The target was an SMI1/KNR4 family protein from Bacilli.

Target sequence: MTIRYFRNGNITNIKDFEKKYSVNIPEDYREFLEKQNGGIVEKNDQNVIPVEDISEEITIDVLFGLNTGSAASNVDTWMDKLKDDLLDGAVIIGDDIMQGLIVMICEGEFSGIYYWDDAYNFEESDDNENTYWIADDFKSFIKKIN

Starting minibinder: SEAKRRALYGYLREFEALYAEFVARYGGNPRFAERLERLLNLLQRIRAAIDAGEFRRAEMLMIEFKFYYWDLRVAIRRAARQ

Structure prediction before any mutation:
């Protein structure tokens, strides 16, 4: 599987990001932002991830980065749009090929990587009802998409 | 490649179906008209890129479509709370 990493380099703003959104970025995700800074997964690869709680598979499309040159690929663009709809300490780290989002809960009892898709329920939605576990941490999540 | 073209057309068809659902439900509400027009413009540009074999451009436009699709969903959800 191939990921076209953004790598566009100026990632000294991680601490500013943490302050702005009141989150503590885990070390494995911090290293990813510093070195690869997100990327676009090639569509033809076998990049499906099982989401056991809904007996479905998702296909990862974009891993968001910081200052990537495209607003729709920036973590802060998505956080600014959706932060009021997220649990405290959550970060939107990517999306799937359709309309779902990949969310990381950075610390605490429920820390981990989750799939969030409220497109199946428009009447009432929150991050507790349409959020499904997919990995314990960012490092484990990345291994699943390889 | 031909496999990539088929996959992209498949995703586009699903996006078009989703868009049609929102037009049917919300197209009569002028509050959402500008957002719906932006989504339609993106769908047209995605199709044109796939037709032309510009698959990387189609992918970037699909990324943009997904963001503005979420923008529309948020606007709808927040209007319903009022």
């Amino acid at each position: 599987m191939t990921i076209r990493y953004f790598r566009n380099g100026n990632i000294t703003n991680i601490k500013d990001f943490e302050k702005k959104y009141s989150v503590n970025i885990p070390e494995d995700y911090r290293e990813f932002l510093e070195k690869q800074n997100g990327g676009i997964v090639e569509k033809n690869d076998q990049n499906v991830i099982p989401v056991e709680d809904i007996s479905e598979e998702i296909t990862i499309d974009v891993l968001f980065g910081l200052n990537t040159g495209s607003a729709a690929s920036n973590v802060d663009t998505w956080m600014d749009k959706l932060k009021d709809d997220l649990l405290d300490g959550a970060v939107i780290i990517g999306d799937d090929i359709m309309q779902g989002l990949i969310v990381m809960i950075c610390e605490g009892e429920f820390s981990g990587i989750y799939y969030w898709d409220d497109a199946y329920n428009f009447e009432e939605s929150d991050d507790n009802e349409n959020t499904y576990w997919i990995a314990d941490d960012f490092k484990s999540f990345i291994k699943k998409i390889n | 490649s031909e496999a990539k073209r088929r996959a992209l057309y498949g995703y586009l068809r699903e996006f078009e179906a989703l868009y049609a659902e929102f037009v049917a439900r919300y197209g009569g509400n002028p509050r959402f008209a500008e957002r719906l027009e932006r989504l339609l413009n993106l769908l047209q540009r995605i199709r044109a890129a796939i037709d032309a074999g510009e698959f990387r451009r189609a992918e970037m436009l699909m990324i943009e479509f997904k963001f503005y699709y979420w923008d529309l969903r948020v606007a709808i959800r927040r209007a319903a709370r009022q």

All structures and changes in binding described here were predicted by computation, and none was measured.

The first mutant, Ala7Gln with Arg77Lys, was a keeper, predicted to bind the target better than the starting design. Ala7, on the binder's first helix, had made no lasting contact, whereas glutamine reached far enough to hydrogen bond with the backbone of target Lys43. On the third helix, Lys77 kept the arginine's salt bridge to target Asp118 and also paired with Asp127. Either addition could have outweighed the loss of the bridge between binder Lys4 and target Glu42. This mutant became the incumbent, the design to build on and compare against.

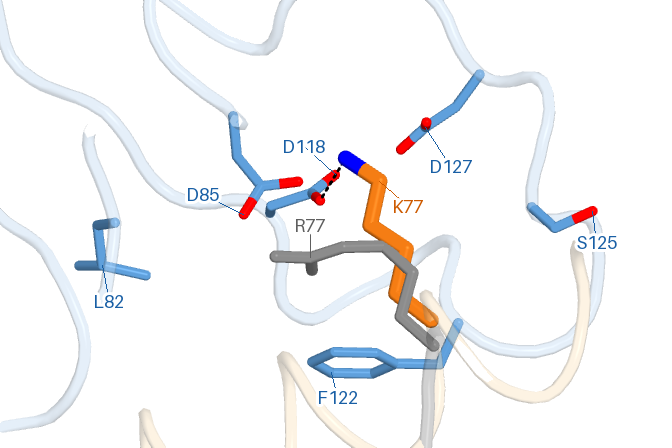
Arg77Lys near target Asp118 and Asp127, with the old side chain in gray, the new one in orange and target residues in blue. Here and below, any dashes link polar atoms that lie close in one sampled model; some don't hold up in repeat predictions, and the text doesn't count them.

Our model suggested that Phe15Val with Arg81Leu hindered recognition of the target. The binder's Phe15 ring had rested against target Met98, and the shorter valine lost that contact. Near the binder's C-terminus, leucine could not replace Arg81's salt bridge to target Asp85. Both mutations removed an interaction, so either could have been responsible, and neither was kept.

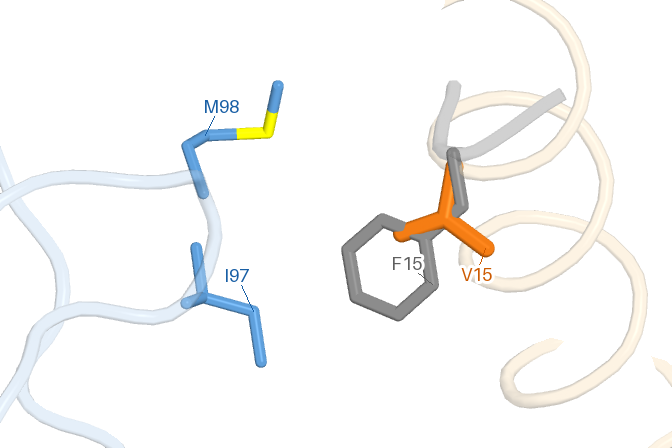
Phe15Val beside target Ile97 and Met98.

Computationally, the binder carrying Phe15Leu, Ile76Arg and Ala80Leu bound far less favorably than the incumbent. Leu15 only grazed target Ile97 and gave up the packing against Met98. Arg76 lost the isoleucine's hydrophobic contact with target Phe122, as did binder Phe22, while Leu80 merely brushed Phe122 and Glu123. Thinner nonpolar packing in separate areas was a plausible cause, and the mutant was discarded.

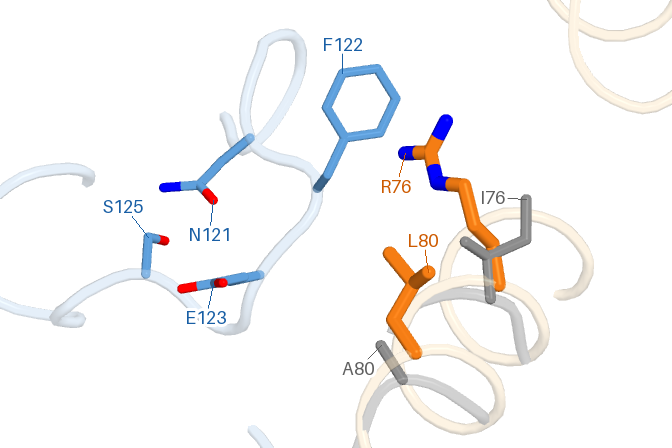
Ile76Arg and Ala80Leu near target Phe122 and Glu123.

The Glu14Gly and Tyr69Met variant was predicted to bind better, and it became the new incumbent. Glycine retained only a trace of Glu14's contact with target Met98, while Met69 lay against target Gln99 as the tyrosine had. The gains appeared elsewhere: binder Arg73 hydrogen bonded to Gln99, Lys77 settled against target Phe122, and Lys4 recovered its bridge to target Glu42. A flexible methionine may have left its neighbors more room, though the mutations were not tested separately.

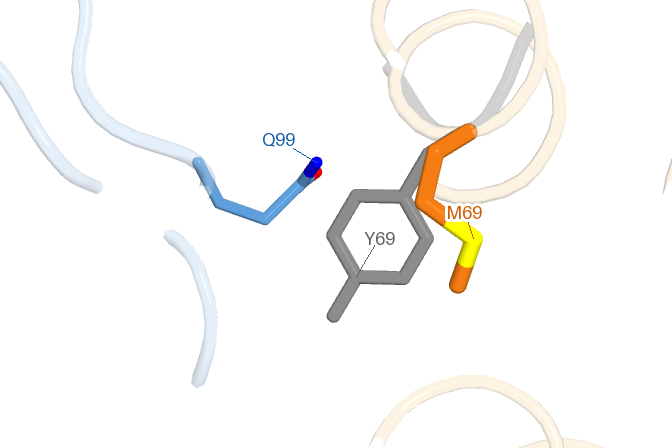
Tyr69Met next to target Gln99.

Our model suggested that Tyr11Phe with Arg81Lys left recognition about the same, so the incumbent stayed. Phenylalanine covered target Lys43 and Ile97 just as tyrosine had, implying that the hydroxyl added little here. The binder's Arg81 by now only skimmed target Asp85, Ser125 and Asp127, so little was lost when lysine failed to engage them.

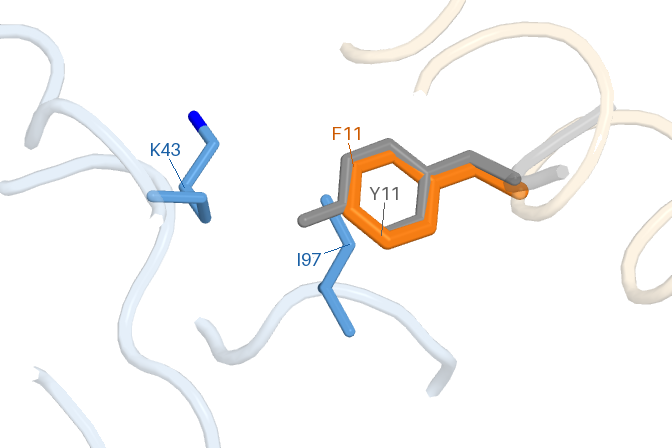
Tyr11Phe alongside target Lys43 and Ile97.

In the calculations, the binder carrying Tyr26Gln and Lys66Met compared very unfavorably with the incumbent. Position 26 had no stable contact before or after. Lys66, however, had formed salt bridges with target Asp61 and Asp95 and a hydrogen bond to the backbone of Asp96. Methionine has a similar shape and still touched Asp95, but it offers neither a charge nor a side-chain hydrogen bond donor. Leaving this acidic patch without a partner was the likely cost.

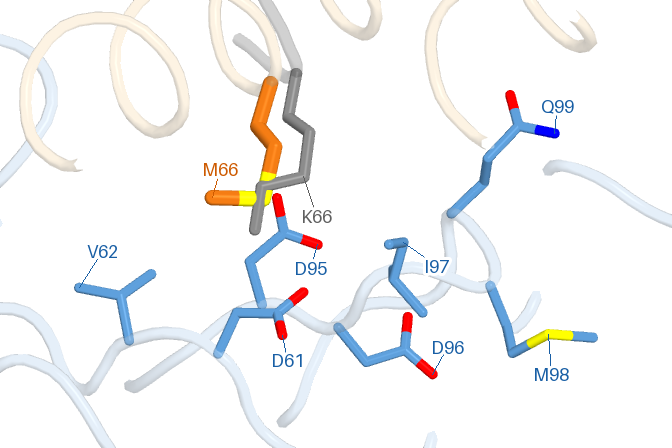
Lys66Met among target Asp61, Asp95 and Asp96.

The Glu59Tyr and Arg81Asn variant was one to drop, with far worse predicted binding. Binder Glu59 had paired with the positive charge of target Arg4, whereas the bulky, neutral tyrosine made only glancing contact with target Asp61 and Ile97. The binder's Lys4 salt bridge and Gln7 hydrogen bond also disappeared, and Asn81 found no partner. Since position 81 had already tolerated losing its light contacts, the disruption around position 59 seemed the better explanation.

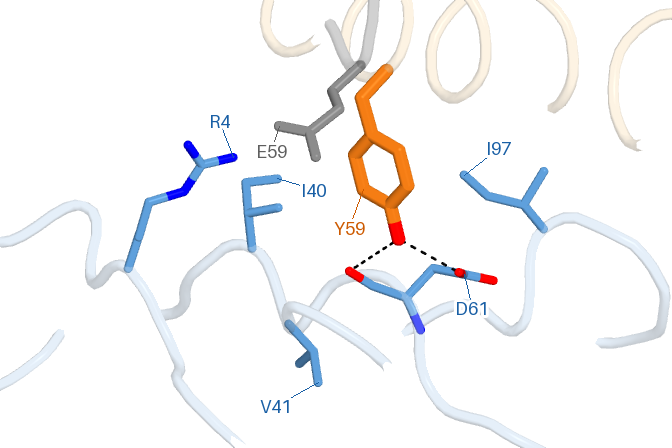
Glu59Tyr with target Arg4, Asp61 and Ile97.

Our model suggested that Lys66Trp with Lys77Phe severely hindered recognition. Tryptophan spread across target Ile97, Met98 and Gln99 but abandoned the lysine's bonds to the acidic patch. Phe77 stayed against target Phe122 while losing the salt bridge to Asp127, and binder Trp70 lost its hydrogen bond to the Gln99 backbone. Extra aromatic surface was apparently a poor substitute for matching the target's negative charges.

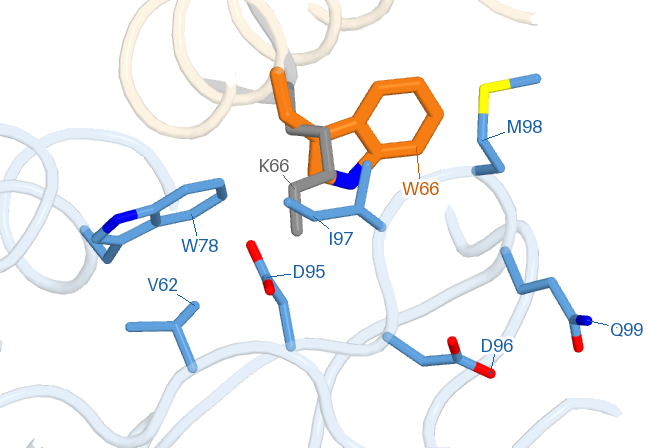
Lys66Trp near target Asp95, Ile97, Met98 and Gln99.

Computationally, the binder carrying Phe15Glu and Ile76Lys bound much less favorably than the incumbent. Glu15 lost the ring's contact with target Met98, a nonpolar side chain with little to offer a carboxylate. Position 76 had no persistent contact in either this mutant or the incumbent. That pointed toward position 15, and a new salt bridge from binder Arg25 to target Glu123 did not rescue the design.

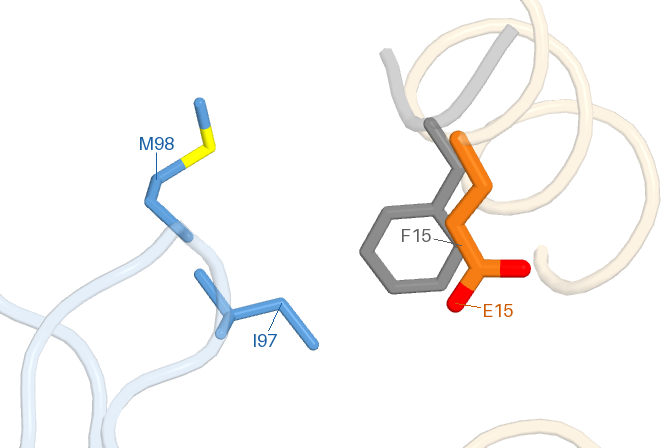
Phe15Glu beside target Ile97 and Met98.

The Tyr11Ile and Gly14Glu variant brought no clear predicted gain or loss and was not carried forward. Isoleucine only brushed target Ile97, where tyrosine had lain against both Ile97 and Lys43. Restoring Glu14 brought back fuller contact with target Met98. The effects may have canceled, or both may simply have been small.

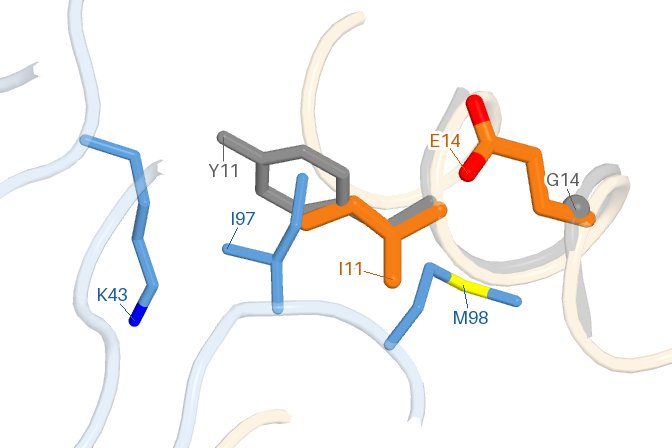
Tyr11Ile and Gly14Glu near target Lys43, Ile97 and Met98.

Our model suggested that Glu21Phe with Asp71Tyr greatly impaired recognition. Neither residue at position 21 engaged the target consistently. Binder Asp71 had both rested against target Lys81 and formed a salt bridge with it, and tyrosine preserved the touch without the charge pairing. That lost attraction was the most direct explanation, although an indirect effect of Phe21 could not be excluded.

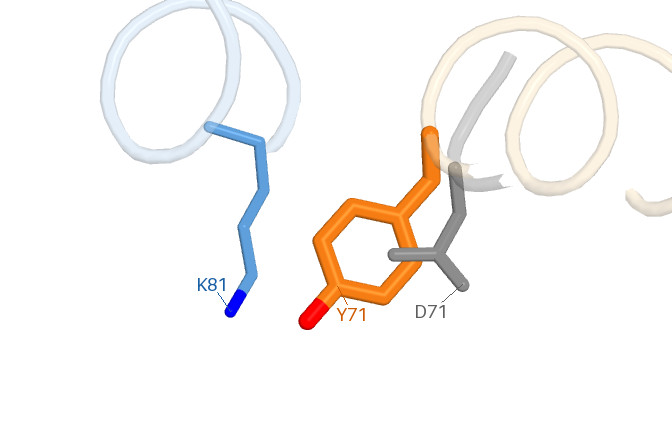
Asp71Tyr next to target Lys81.

Computationally, the binder carrying Tyr11Ile and Arg25Ser bound comparably to the incumbent, which kept its place. Ile11 made only faint contact with target Lys43 and Ile97, and position 25 had no regular partner as either arginine or serine. With isoleucine tolerated again, this time without Glu14, a ring at position 11 looked dispensable.

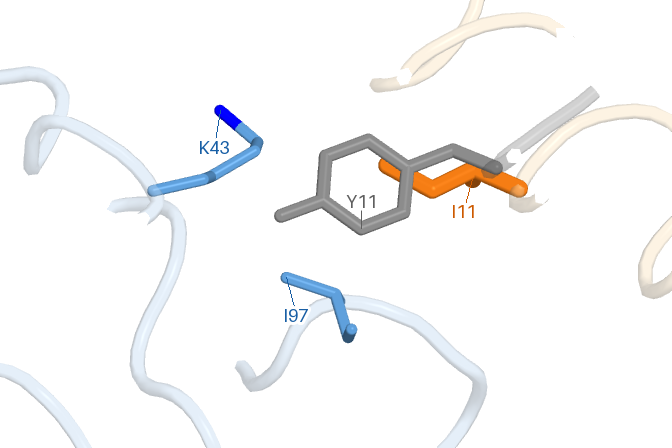
Tyr11Ile alongside target Lys43 and Ile97.

The Arg78Glu and Ala80Met variant was predicted to bind about as well as the incumbent and was set aside. Reversing the charge at binder position 78 removed a salt bridge to target Asp85, while Met80 leaned on target Glu124 in place of alanine's contact with Glu123. Salt bridges near a helix end can be worth little when water competes for the charges, which may have been true here, or the methionine may have compensated.

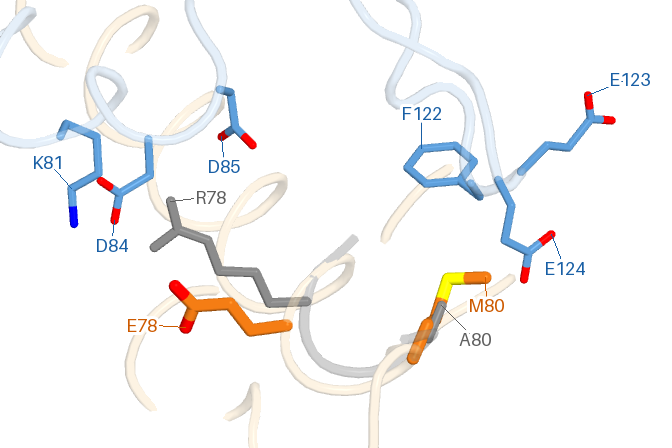
Arg78Glu and Ala80Met near target Asp85, Glu123 and Glu124.

Our model suggested that Lys66Tyr with Phe67Leu sharply weakened recognition. Tyr66 was well surrounded, touching target Trp78, Asp95, Ile97, Met98 and Gly100 and hydrogen bonding to Asp118 and the Gly100 backbone. Leu67 kept phenylalanine's contacts with target Thr77, Trp78 and Lys81 and added Ala72. Yet the salt bridges to target Asp61 and Asp95 were gone. Every neutral replacement for Lys66 had now accompanied a large predicted loss, which argued that its charge mattered, though none had been tried alone.

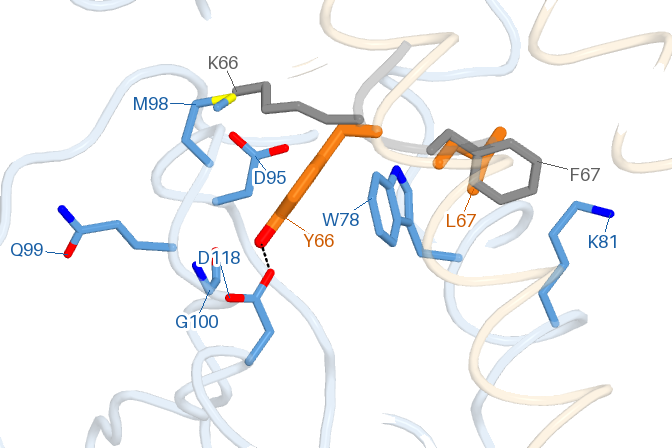
Lys66Tyr and Phe67Leu among target Trp78, Lys81, Asp95, Gly100 and Asp118.

Computationally, the binder carrying Gln7His, Phe15Tyr and Arg81Gln bound more favorably than the incumbent and replaced it. Tyr15 preserved the ring's contact with target Met98, added packing against Ile97 and hydrogen bonded to the Ile97 backbone. His7 gave up the hydrogen bond to target Lys43 for a light touch on Asp45, and Gln81 just reached target Asp126. Binder Arg73 also moved its backbone hydrogen bond from target Gln99 to Ala119. Tyrosine offered the most appealing explanation, but the gain belonged to the mutations as a set.

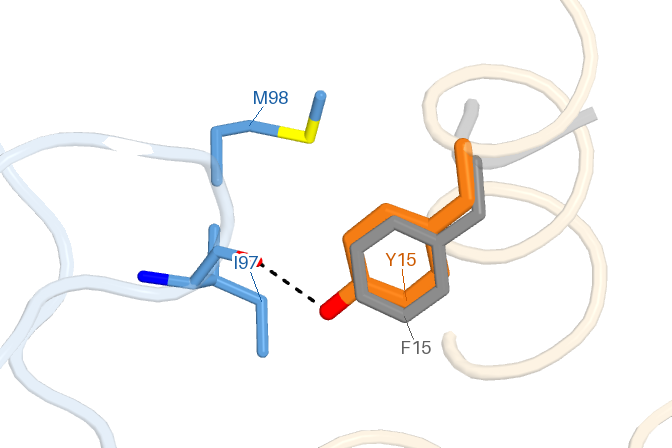
Phe15Tyr beside target Ile97 and Met98.

The Tyr11Phe and Tyr26Lys variant was predicted to bind worse than this incumbent and was dropped. Phe11 maintained the contacts with target Lys43 and Ile97, while Lys26 replaced tyrosine's slight contact with target Glu123 and Glu124 with a salt bridge to Glu123. Those local changes did not explain the decline. A nearby rearrangement may have contributed, since binder Trp70 lost contact with target Phe122 as binder Phe22 and Arg25 gained it.

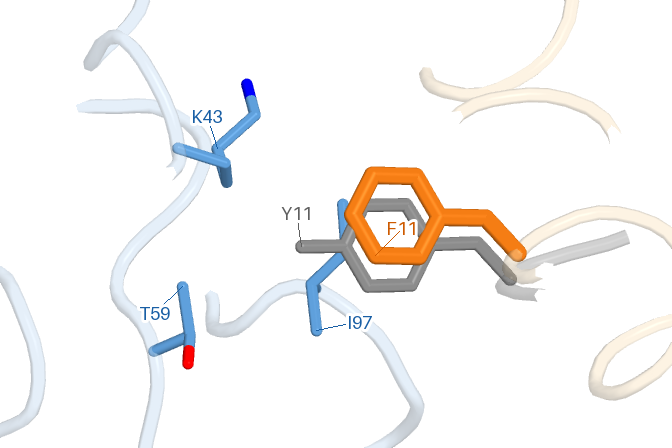
Tyr11Phe with target Lys43, Thr59 and Ile97.

The best design overall carried Ala7His, Glu14Gly, Phe15Tyr, Tyr69Met, Arg77Lys and Arg81Gln relative to the starting minibinder, and it was predicted to bind far better than that start.

Final sequence: SEAKRRHLYGYLRGYEALYAEFVARYGGNPRFAERLERLLNLLQRIRAAIDAGEFRRAEMLMIEFKFYMWDLRVAIKRAAQQ

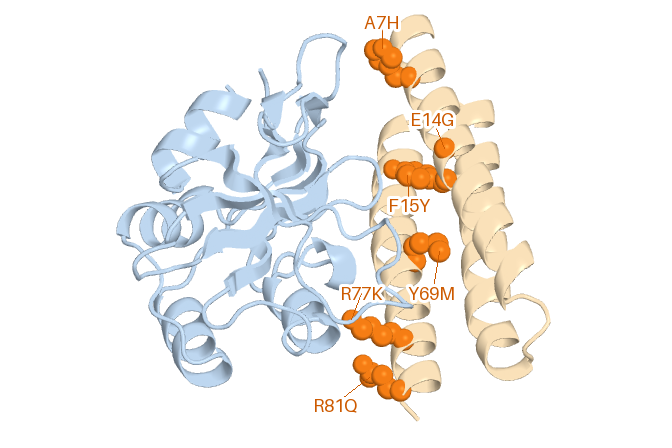
The final complex, with the target in pale blue, the binder in pale orange and side chains that differ from the start as orange spheres.

For this target, the predictions favored a third helix with well-placed charges: lysine at 66 for target Asp61 and Asp95, glutamate at 59 for target Arg4, and aspartate at 71 for target Lys81. Hydrophobic residues lay between them, with binder Ile63 against target Ile40, Val62 and Ala72, and binder Phe67 and Trp70 around target Trp78. Binder Met69 and Arg73 met target Gln99, and Lys77 ended up paired with target Asp85 and Asp126. Ile63, Trp70 and Arg73 were never varied, so their importance rested on modelled contacts alone.

On the first helix, the predictions favored an aromatic ring at 15 against target Met98, with tyrosine in the best design also bonding to the backbone of target Ile97. Binder positions 11, 25, 78 and 81 appeared more forgiving. The changes to avoid were smaller aliphatic or acidic residues at 15 and the exchange of the charges at 59, 66 or 71 for neutral bulk, even when the new side chain touched more of the target.